Designing a nanobody against an HTH HARE-type domain protein

A tryptophan, with its broad, flat indole ring, is the most distinctive residue of this site on an HTH HARE-type domain-containing protein from Planctomycetota. It sits in a helix, near a strand and a loop bearing an aspartate. Every structure here is computed, and every effect on binding is a prediction model's judgement of the interface, not a measurement.

Target: MPIIDSILAACREVLEMEGDPQSPYWLASQMMEMKMWRASEHDVRAALENDIELRGGQSLFVKIGDDEWALRSWTGS

Starting nanobody (VHH): QVQLVESGGGLVQAGGSLRLSCAASGSIFNLLLQGWYRQAPGKQRELVATITLGGRKNYADSVKGRFTISRDNAKNTVYLQMNSLKPEDTAVYYCRHIHIEGGTGTRYWGQGTQVTVSS

Backbone model:
């Protein structure tokens, strides 16, 4: 498991393991269950939204529909 | 617009195999993720398998080792090979794509194909 040092690092790891878009609620639940990081749904949503705002198309994350999140790297490479 | 058409469902005895296909037409650019979901009567729709454009595959625990997702990019078609079928695999199977459109992802669903596994 890579080093988990932030909410966003935990989000990336959970999404890599699940391979499907997930809500901030589910991400927060999973990162806590897996003992990766402790964060509320609100904190996870805020971190993801802030990352998109700051990085735009350079963010590792992409929003799916209204409230689910995926990894931009899934476009392959 | 993307249209998805599933095929390959049917009735099969336990232990048997089926291969589902999902053909995509329309605007197929900016693909992010393809997958299969299923929904049994009275239950919530659940993830079965996903495949990224780069070929990374993920499976629900209940189907690992029995089901294989694959893709033929030349035909714009994704497959689900289902082996060692069990009665609990009985469900409507839905194909789903996700494409990035305007900076956000959009889900597209097929109409579903019925798989029935008799004991």

Numbering is sequential along each chain, with no antibody scheme. Initially, the binder's CDR1 and CDR2 meet target Trp74, its framework meets target Asp20, and CDR3 reaches the target strand around Lys63 and Ile64. All mutations are in the binder, and each mutant is built on and compared with the running best, at first the starting design.

1. G54A+I100V+R107S leaves predicted binding about the same. In CDR3, Val100 settles against target Val62, while Ser107 gives up the arginine's salt bridge to target Glu68. Binder Arg96 picks up Glu68, perhaps compensating, and Ala54 stays marginal. The starting design remains the running best.

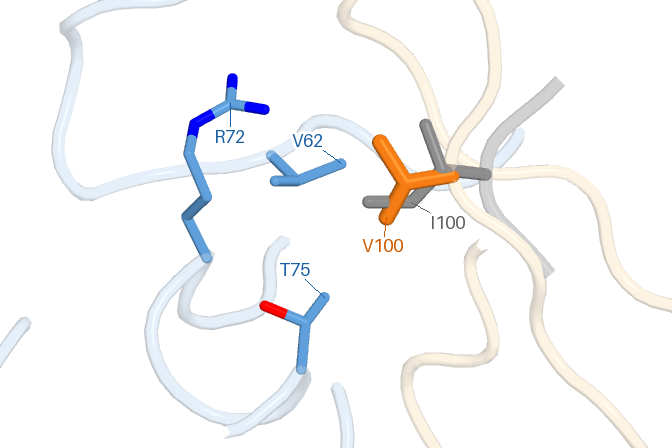
I100V beside target Val62, Arg72 and Thr75, with the old side chain gray, the new one orange and target residues blue. Only one of the repeated predictions is pictured each time, with dashes for its possible hydrogen bonds; the text follows the consensus of the predictions, so the two can differ.

2. L31Y+G103D+G105K is much less likely to bind, by the model, which cannot place it reliably. Gly105 in CDR3 had formed backbone hydrogen bonds with target Lys63 and Gly65. Such close approach may leave no room for lysine, though any of the mutations could be responsible.

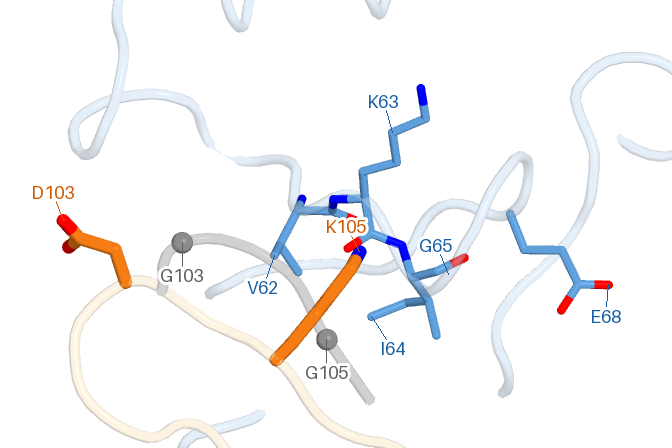
G105K and G103D, laid onto the earlier pose, near target Val62, Lys63, Ile64 and Gly65.

3. L33T+T52D+R56G is expected to be a far weaker binder, with no dependable pose. Leu33 and Thr52 had touched target Trp74, and Arg56 had paired with target Glu16. Less hydrophobic surface and a new charge beside the indole are plausible costs.

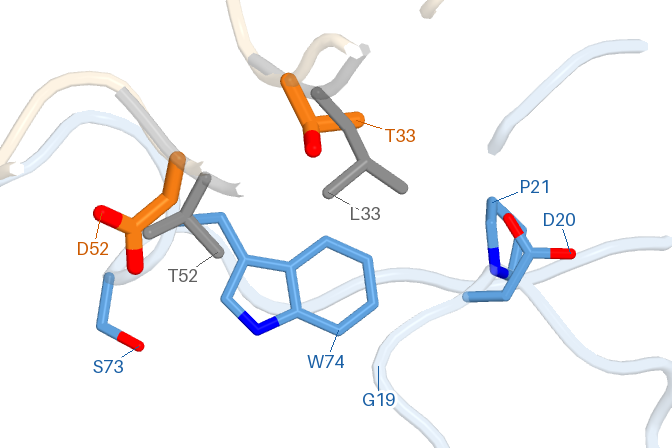
L33T and T52D near target Asp20, Pro21 and Trp74.

4. With L32G+R96Y, the modelled interaction gets weaker and its geometry uncertain. Glycine removes the CDR1 side chain that lay against target Trp74 and Thr75, and tyrosine cannot reproduce Arg96's salt bridge to target Asp20.

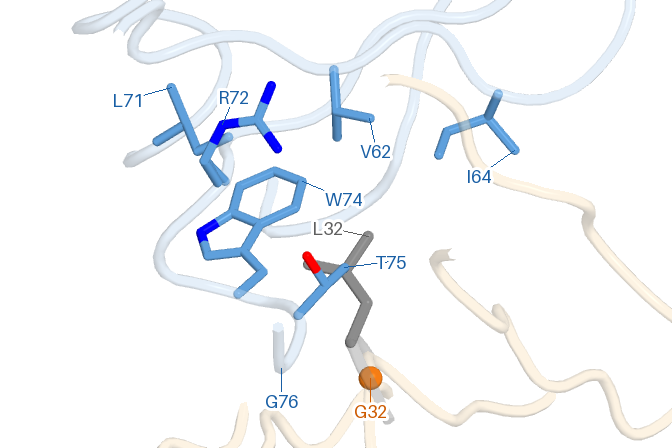
L32G near target Arg72, Trp74 and Thr75.

5. T50Y+R107I is predicted to bind far more weakly and finds no convincing placement. Thr50 in CDR2 had hydrogen-bonded to the backbone of target Gly19, beside Asp20, where tyrosine may be too large. Arg107's salt bridge also goes, although mutant 1 tolerated that loss.

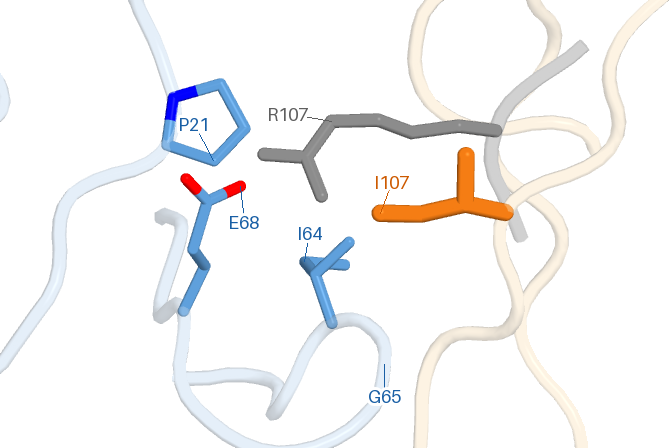
R107I near target Ile64, Gly65 and Glu68.

6. F29I+L53G+G103A is expected to be a much stronger binder. Gly103 only grazed target Val62, whereas Ala103 nestles against target Ile52 and Gly56 and makes a backbone hydrogen bond with Lys63. Gly53 gives up contact with target Thr75 but keeps its backbone bond to Trp74, now joined by binder Gly54. Binder Gly102 bonds to target Arg72, and position 29 still has no steady contact. Closer backbone fit plausibly explains the gain, and this becomes the running best.

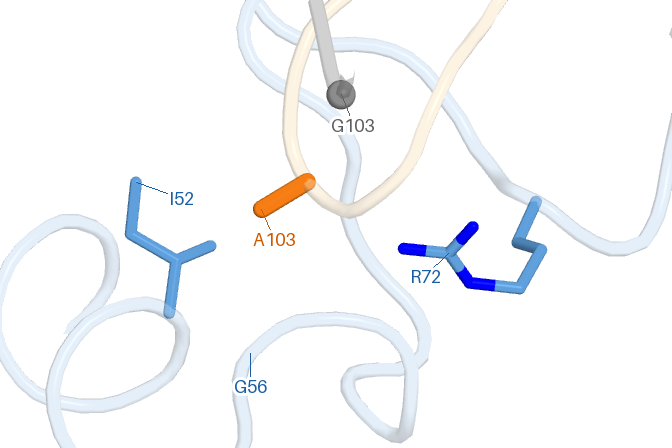
G103A near target Ile52, Gly56 and Arg72.

7. L31T+L33F is less likely to bind, by the model. Position 31 remains peripheral. Phe33 keeps the leucine's contacts with target Asp20, Pro21 and Trp74 and adds Gly19, while binder Ile98 loses Pro21. These contacts do not clearly explain the decline.

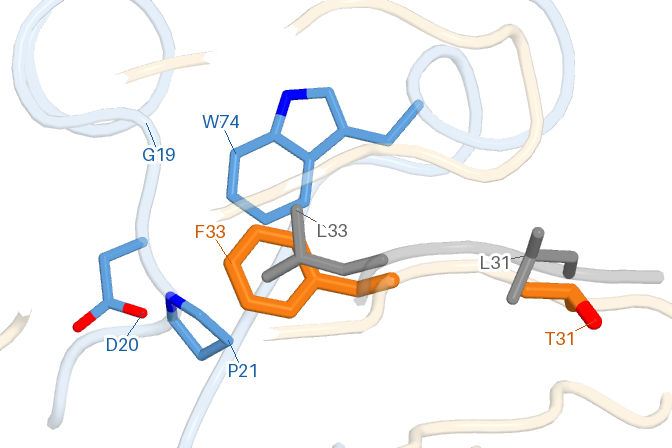
L33F and L31T with target Gly19, Asp20, Pro21 and Trp74.

8. With I98L+G105W, the modelled interaction gets much weaker. Trp105 leans on target Pro21 and Ile64 instead of bonding to the Lys63 backbone, and Leu98 loses Ile64. The pose shifts, and binder Leu32 leaves target Arg72 and Trp74. The bulky ring may be prying the partners out of register.

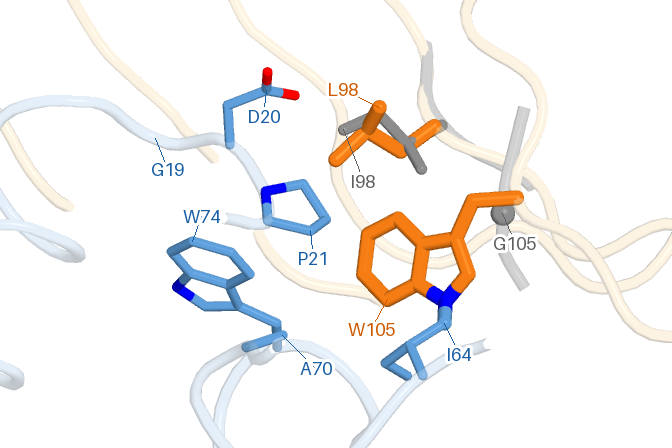
G105W and I98L, with the old binder laid onto the new pose, near target Pro21, Ile64 and Trp74.

9. R56K+K57R+R107S is predicted to bind more tightly and becomes the running best. In CDR2, Arg56 no longer had a steady partner, but Lys56 hydrogen-bonds to the backbone of target Glu16. Position 57 stays uninvolved, and Ser107 again surrenders the Glu68 salt bridge. Binder Tyr37 and Thr50 close against target Asp20, which may help, even as binder Arg96 lets go of it.

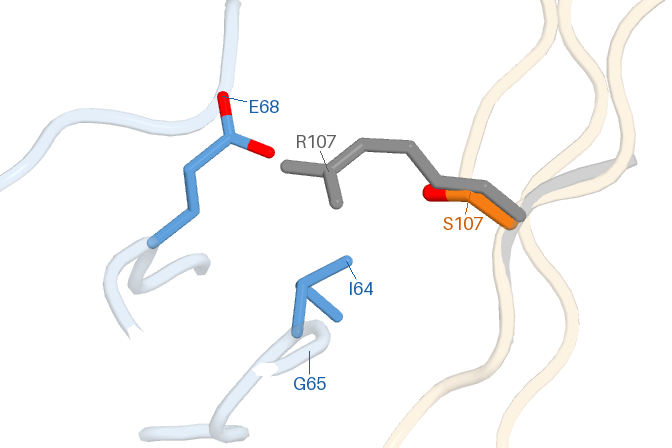
R107S near target Ile64, Gly65 and Glu68.

10. L33I+R96Y+T104V is expected to be a much weaker binder. Ile33 loses the leucine's hold on target Trp74, and Tyr96 has no lasting contact where arginine had paired with target Glu68. Position 104 stays marginal. Binder Tyr37 and Leu47 also leave target Asp20, suggesting that the damage spreads to the framework.

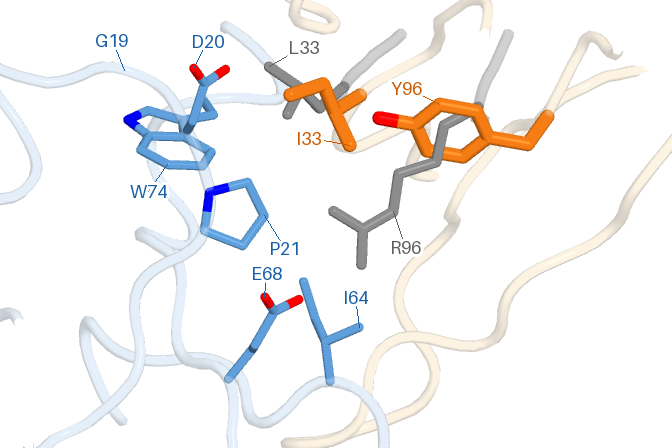
L33I and R96Y near target Asp20, Pro21, Glu68 and Trp74.

11. T50W+G102S is far less likely to bind, by the model. Ser102 preserves the backbone bond to target Arg72. Trp50 touches target Asp20 and Pro21 but forfeits the bond to Gly19, and binder Tyr37 and Lys56 lose their hydrogen bonds too. As with tyrosine, a large ring at 50 probably crowds this loop.

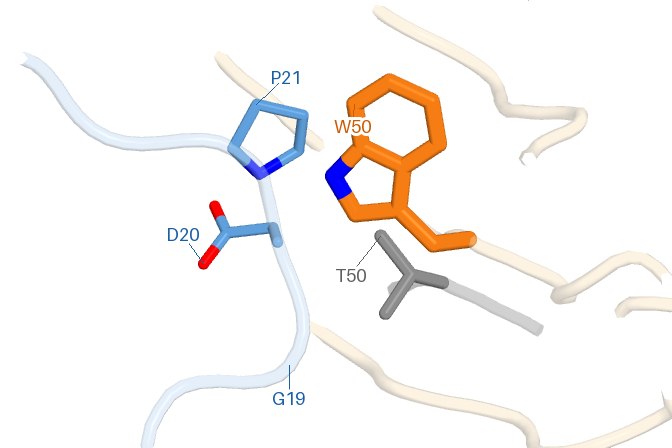
T50W against target Gly19, Asp20 and Pro21.

12. With T52N+H99L, the modelled interaction gets stronger, giving a new running best. Asn52 rests against target Trp74 as threonine did, and position 99 has no steady contact before or after. Binder Gly105 regains its backbone bond to target Gly65. An indirect effect on loop shape is possible, but the contacts cannot say which mutation helps.

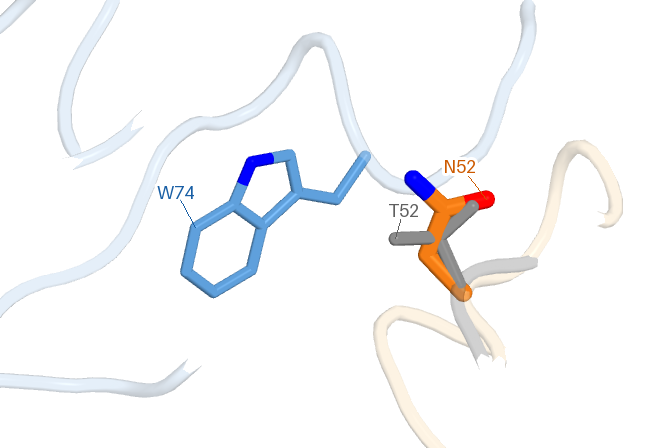
T52N beside target Trp74.

13. L32I+R96S+I98L is predicted to bind much more weakly. Ile32 keeps target Trp74 but loses Arg72, and Ser96 cannot replace the salt bridge to target Glu68. Leu98 retains the isoleucine's partners, while binder Leu33 slips off target Pro21 and Trp74. Both lost charge and altered branching could contribute.

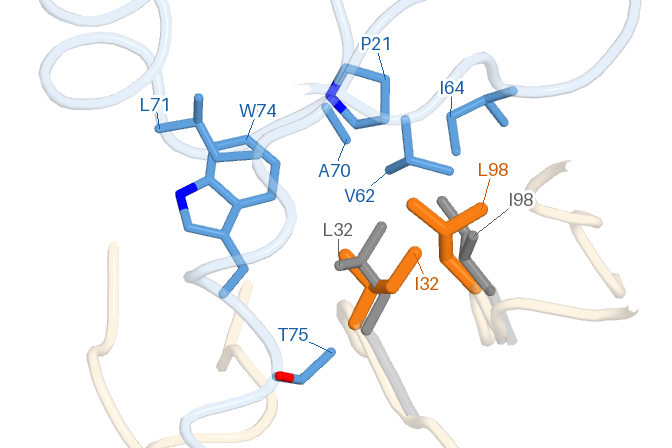
L32I and I98L near target Pro21, Ile64 and Trp74.

14. G54R+G105S is expected to be a far weaker binder. Arg54 keeps its backbone bond to target Trp74 and adds a salt bridge to Glu16. However, Ser105 bonds only to target Lys63, where glycine paired backbones with both Lys63 and Gly65. Binder Leu33 also loses Trp74, and Tyr37 its bond to Asp20. The new charge pair apparently cannot offset these losses.

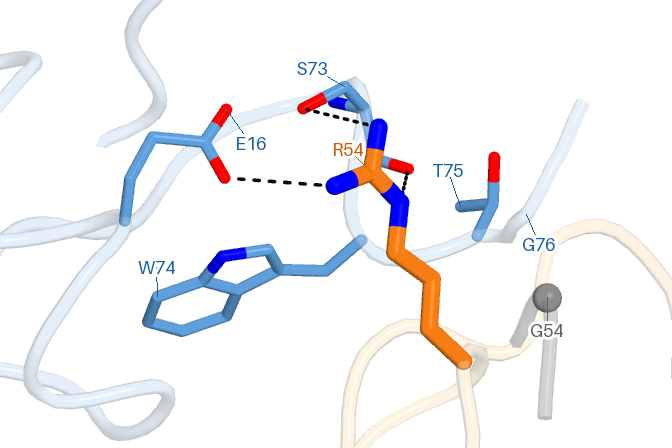
G54R near target Glu16, Ser73, Trp74 and Gly76.

15. With L32Y+L33H+I100M, the modelled interaction gets far weaker. Tyr32 spreads across target Val62, Ile64, Ala70, Trp74 and Thr75, and His33 adds a hydrogen bond to target Asp20. Yet Met100 loses the isoleucine's contacts with Val62 and Thr75, and binder Gly54 and Gly102 lose their backbone bonds. The tyrosine may be displacing neighbouring loops.

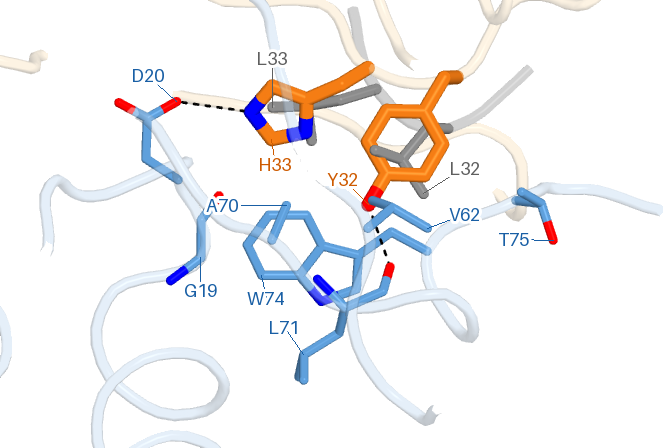
L32Y and L33H near target Asp20, Val62, Leu71 and Trp74.

16. L31H+I98V+G105T is much less likely to bind, by the model. His31 newly reaches target Gly76 and Ser77, but the shorter Val98 loses target Pro21. Thr105 touches target Val62 and Ile64 and bonds to Lys63, without glycine's backbone pairing. Binder Tyr37 and Thr50 lose their bonds to the target's Asp20 loop, so peripheral gains seem a poor trade.

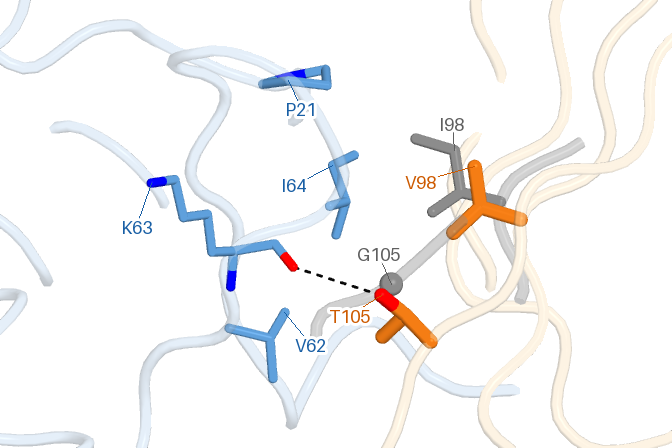
G105T and I98V near target Pro21, Val62, Lys63 and Ile64.

17. L32F+L33G+N58Q is predicted to bind far more weakly. Phe32 keeps target Trp74 and trades Arg72 for Ala70, Leu71 and Thr75, while position 58 stays marginal. Gly33 abandons target Pro21 and Trp74, probably leaving a gap, and binder Thr50 and Gly53 lose their hydrogen bonds.

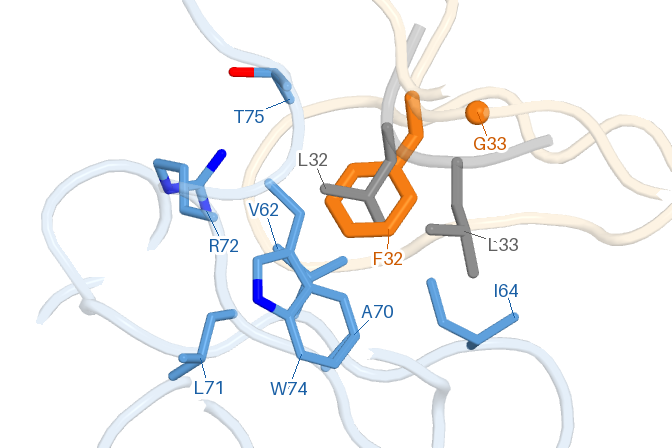
L32F and L33G near target Ala70, Leu71, Trp74 and Thr75.

18. L32F+G105N is expected to be a much weaker binder, and the model cannot settle on a pose. It replaces both the leucine against target Arg72 and Trp74 and the glycine paired with target Lys63 and Gly65. Extra bulk at either spot could be the cause.

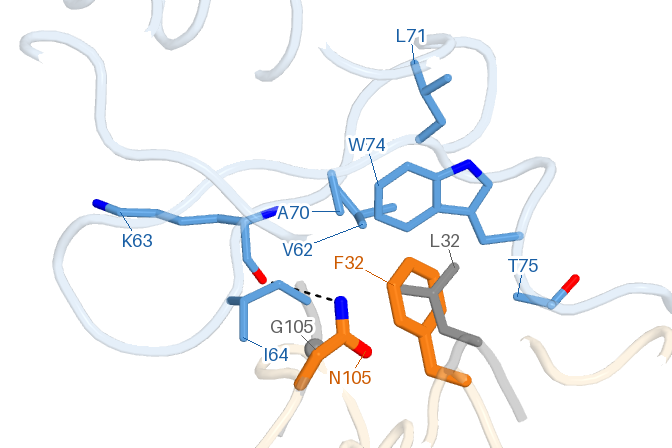
L32F and G105N near target Lys63, Ile64 and Trp74.

The overall best is mutant 12, which accumulates F29I+T52N+L53G+R56K+K57R+H99L+G103A+R107S. Its interface is modelled with confidence, and it is predicted to bind much more tightly than the starting design.

Final design: QVQLVESGGGLVQAGGSLRLSCAASGSIINLLLQGWYRQAPGKQRELVATINGGGKRNYADSVKGRFTISRDNAKNTVYLQMNSLKPEDTAVYYCRHILIEGATGTSYWGQGTQVTVSS

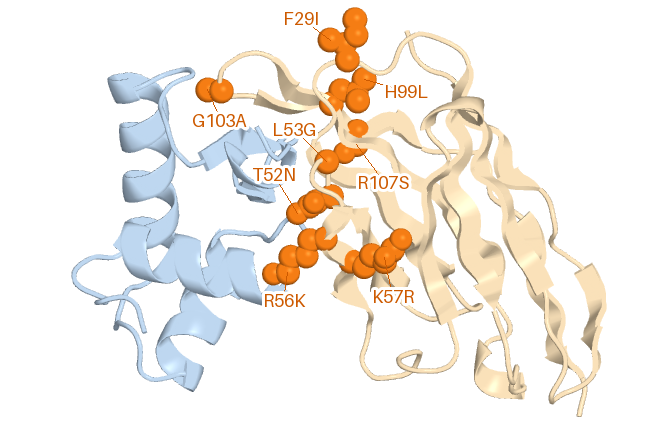
The final complex, with the target pale blue, the binder pale orange and side chains that differ from the start as orange spheres.

What does this target want? Since mutations always came in groups, the answer rests on patterns. Around target Trp74, the predictions favor leucines at binder positions 32 and 33, asparagine at 52, and glycines at 53 and 54 that bond through their backbones. Along the target strand, they favor Ala103 and Gly105 for backbone pairing, with Ile98 and Ile100 covering target Pro21, Ile64 and Val62. At the target's Gly19 and Asp20, they favor a small hydroxyl side chain at binder position 50, supported by framework Tyr37 and Leu47. Binder Arg96 supplies the charge for target Glu68, while Arg107 appears dispensable.

The predictions disfavor aromatic rings at 32, 33 and 50, loss of the charge at 96, and every side chain tried at 105. Above all, they favor keeping the close hydrogen-bonded fit over adding bulk that touches more of the target.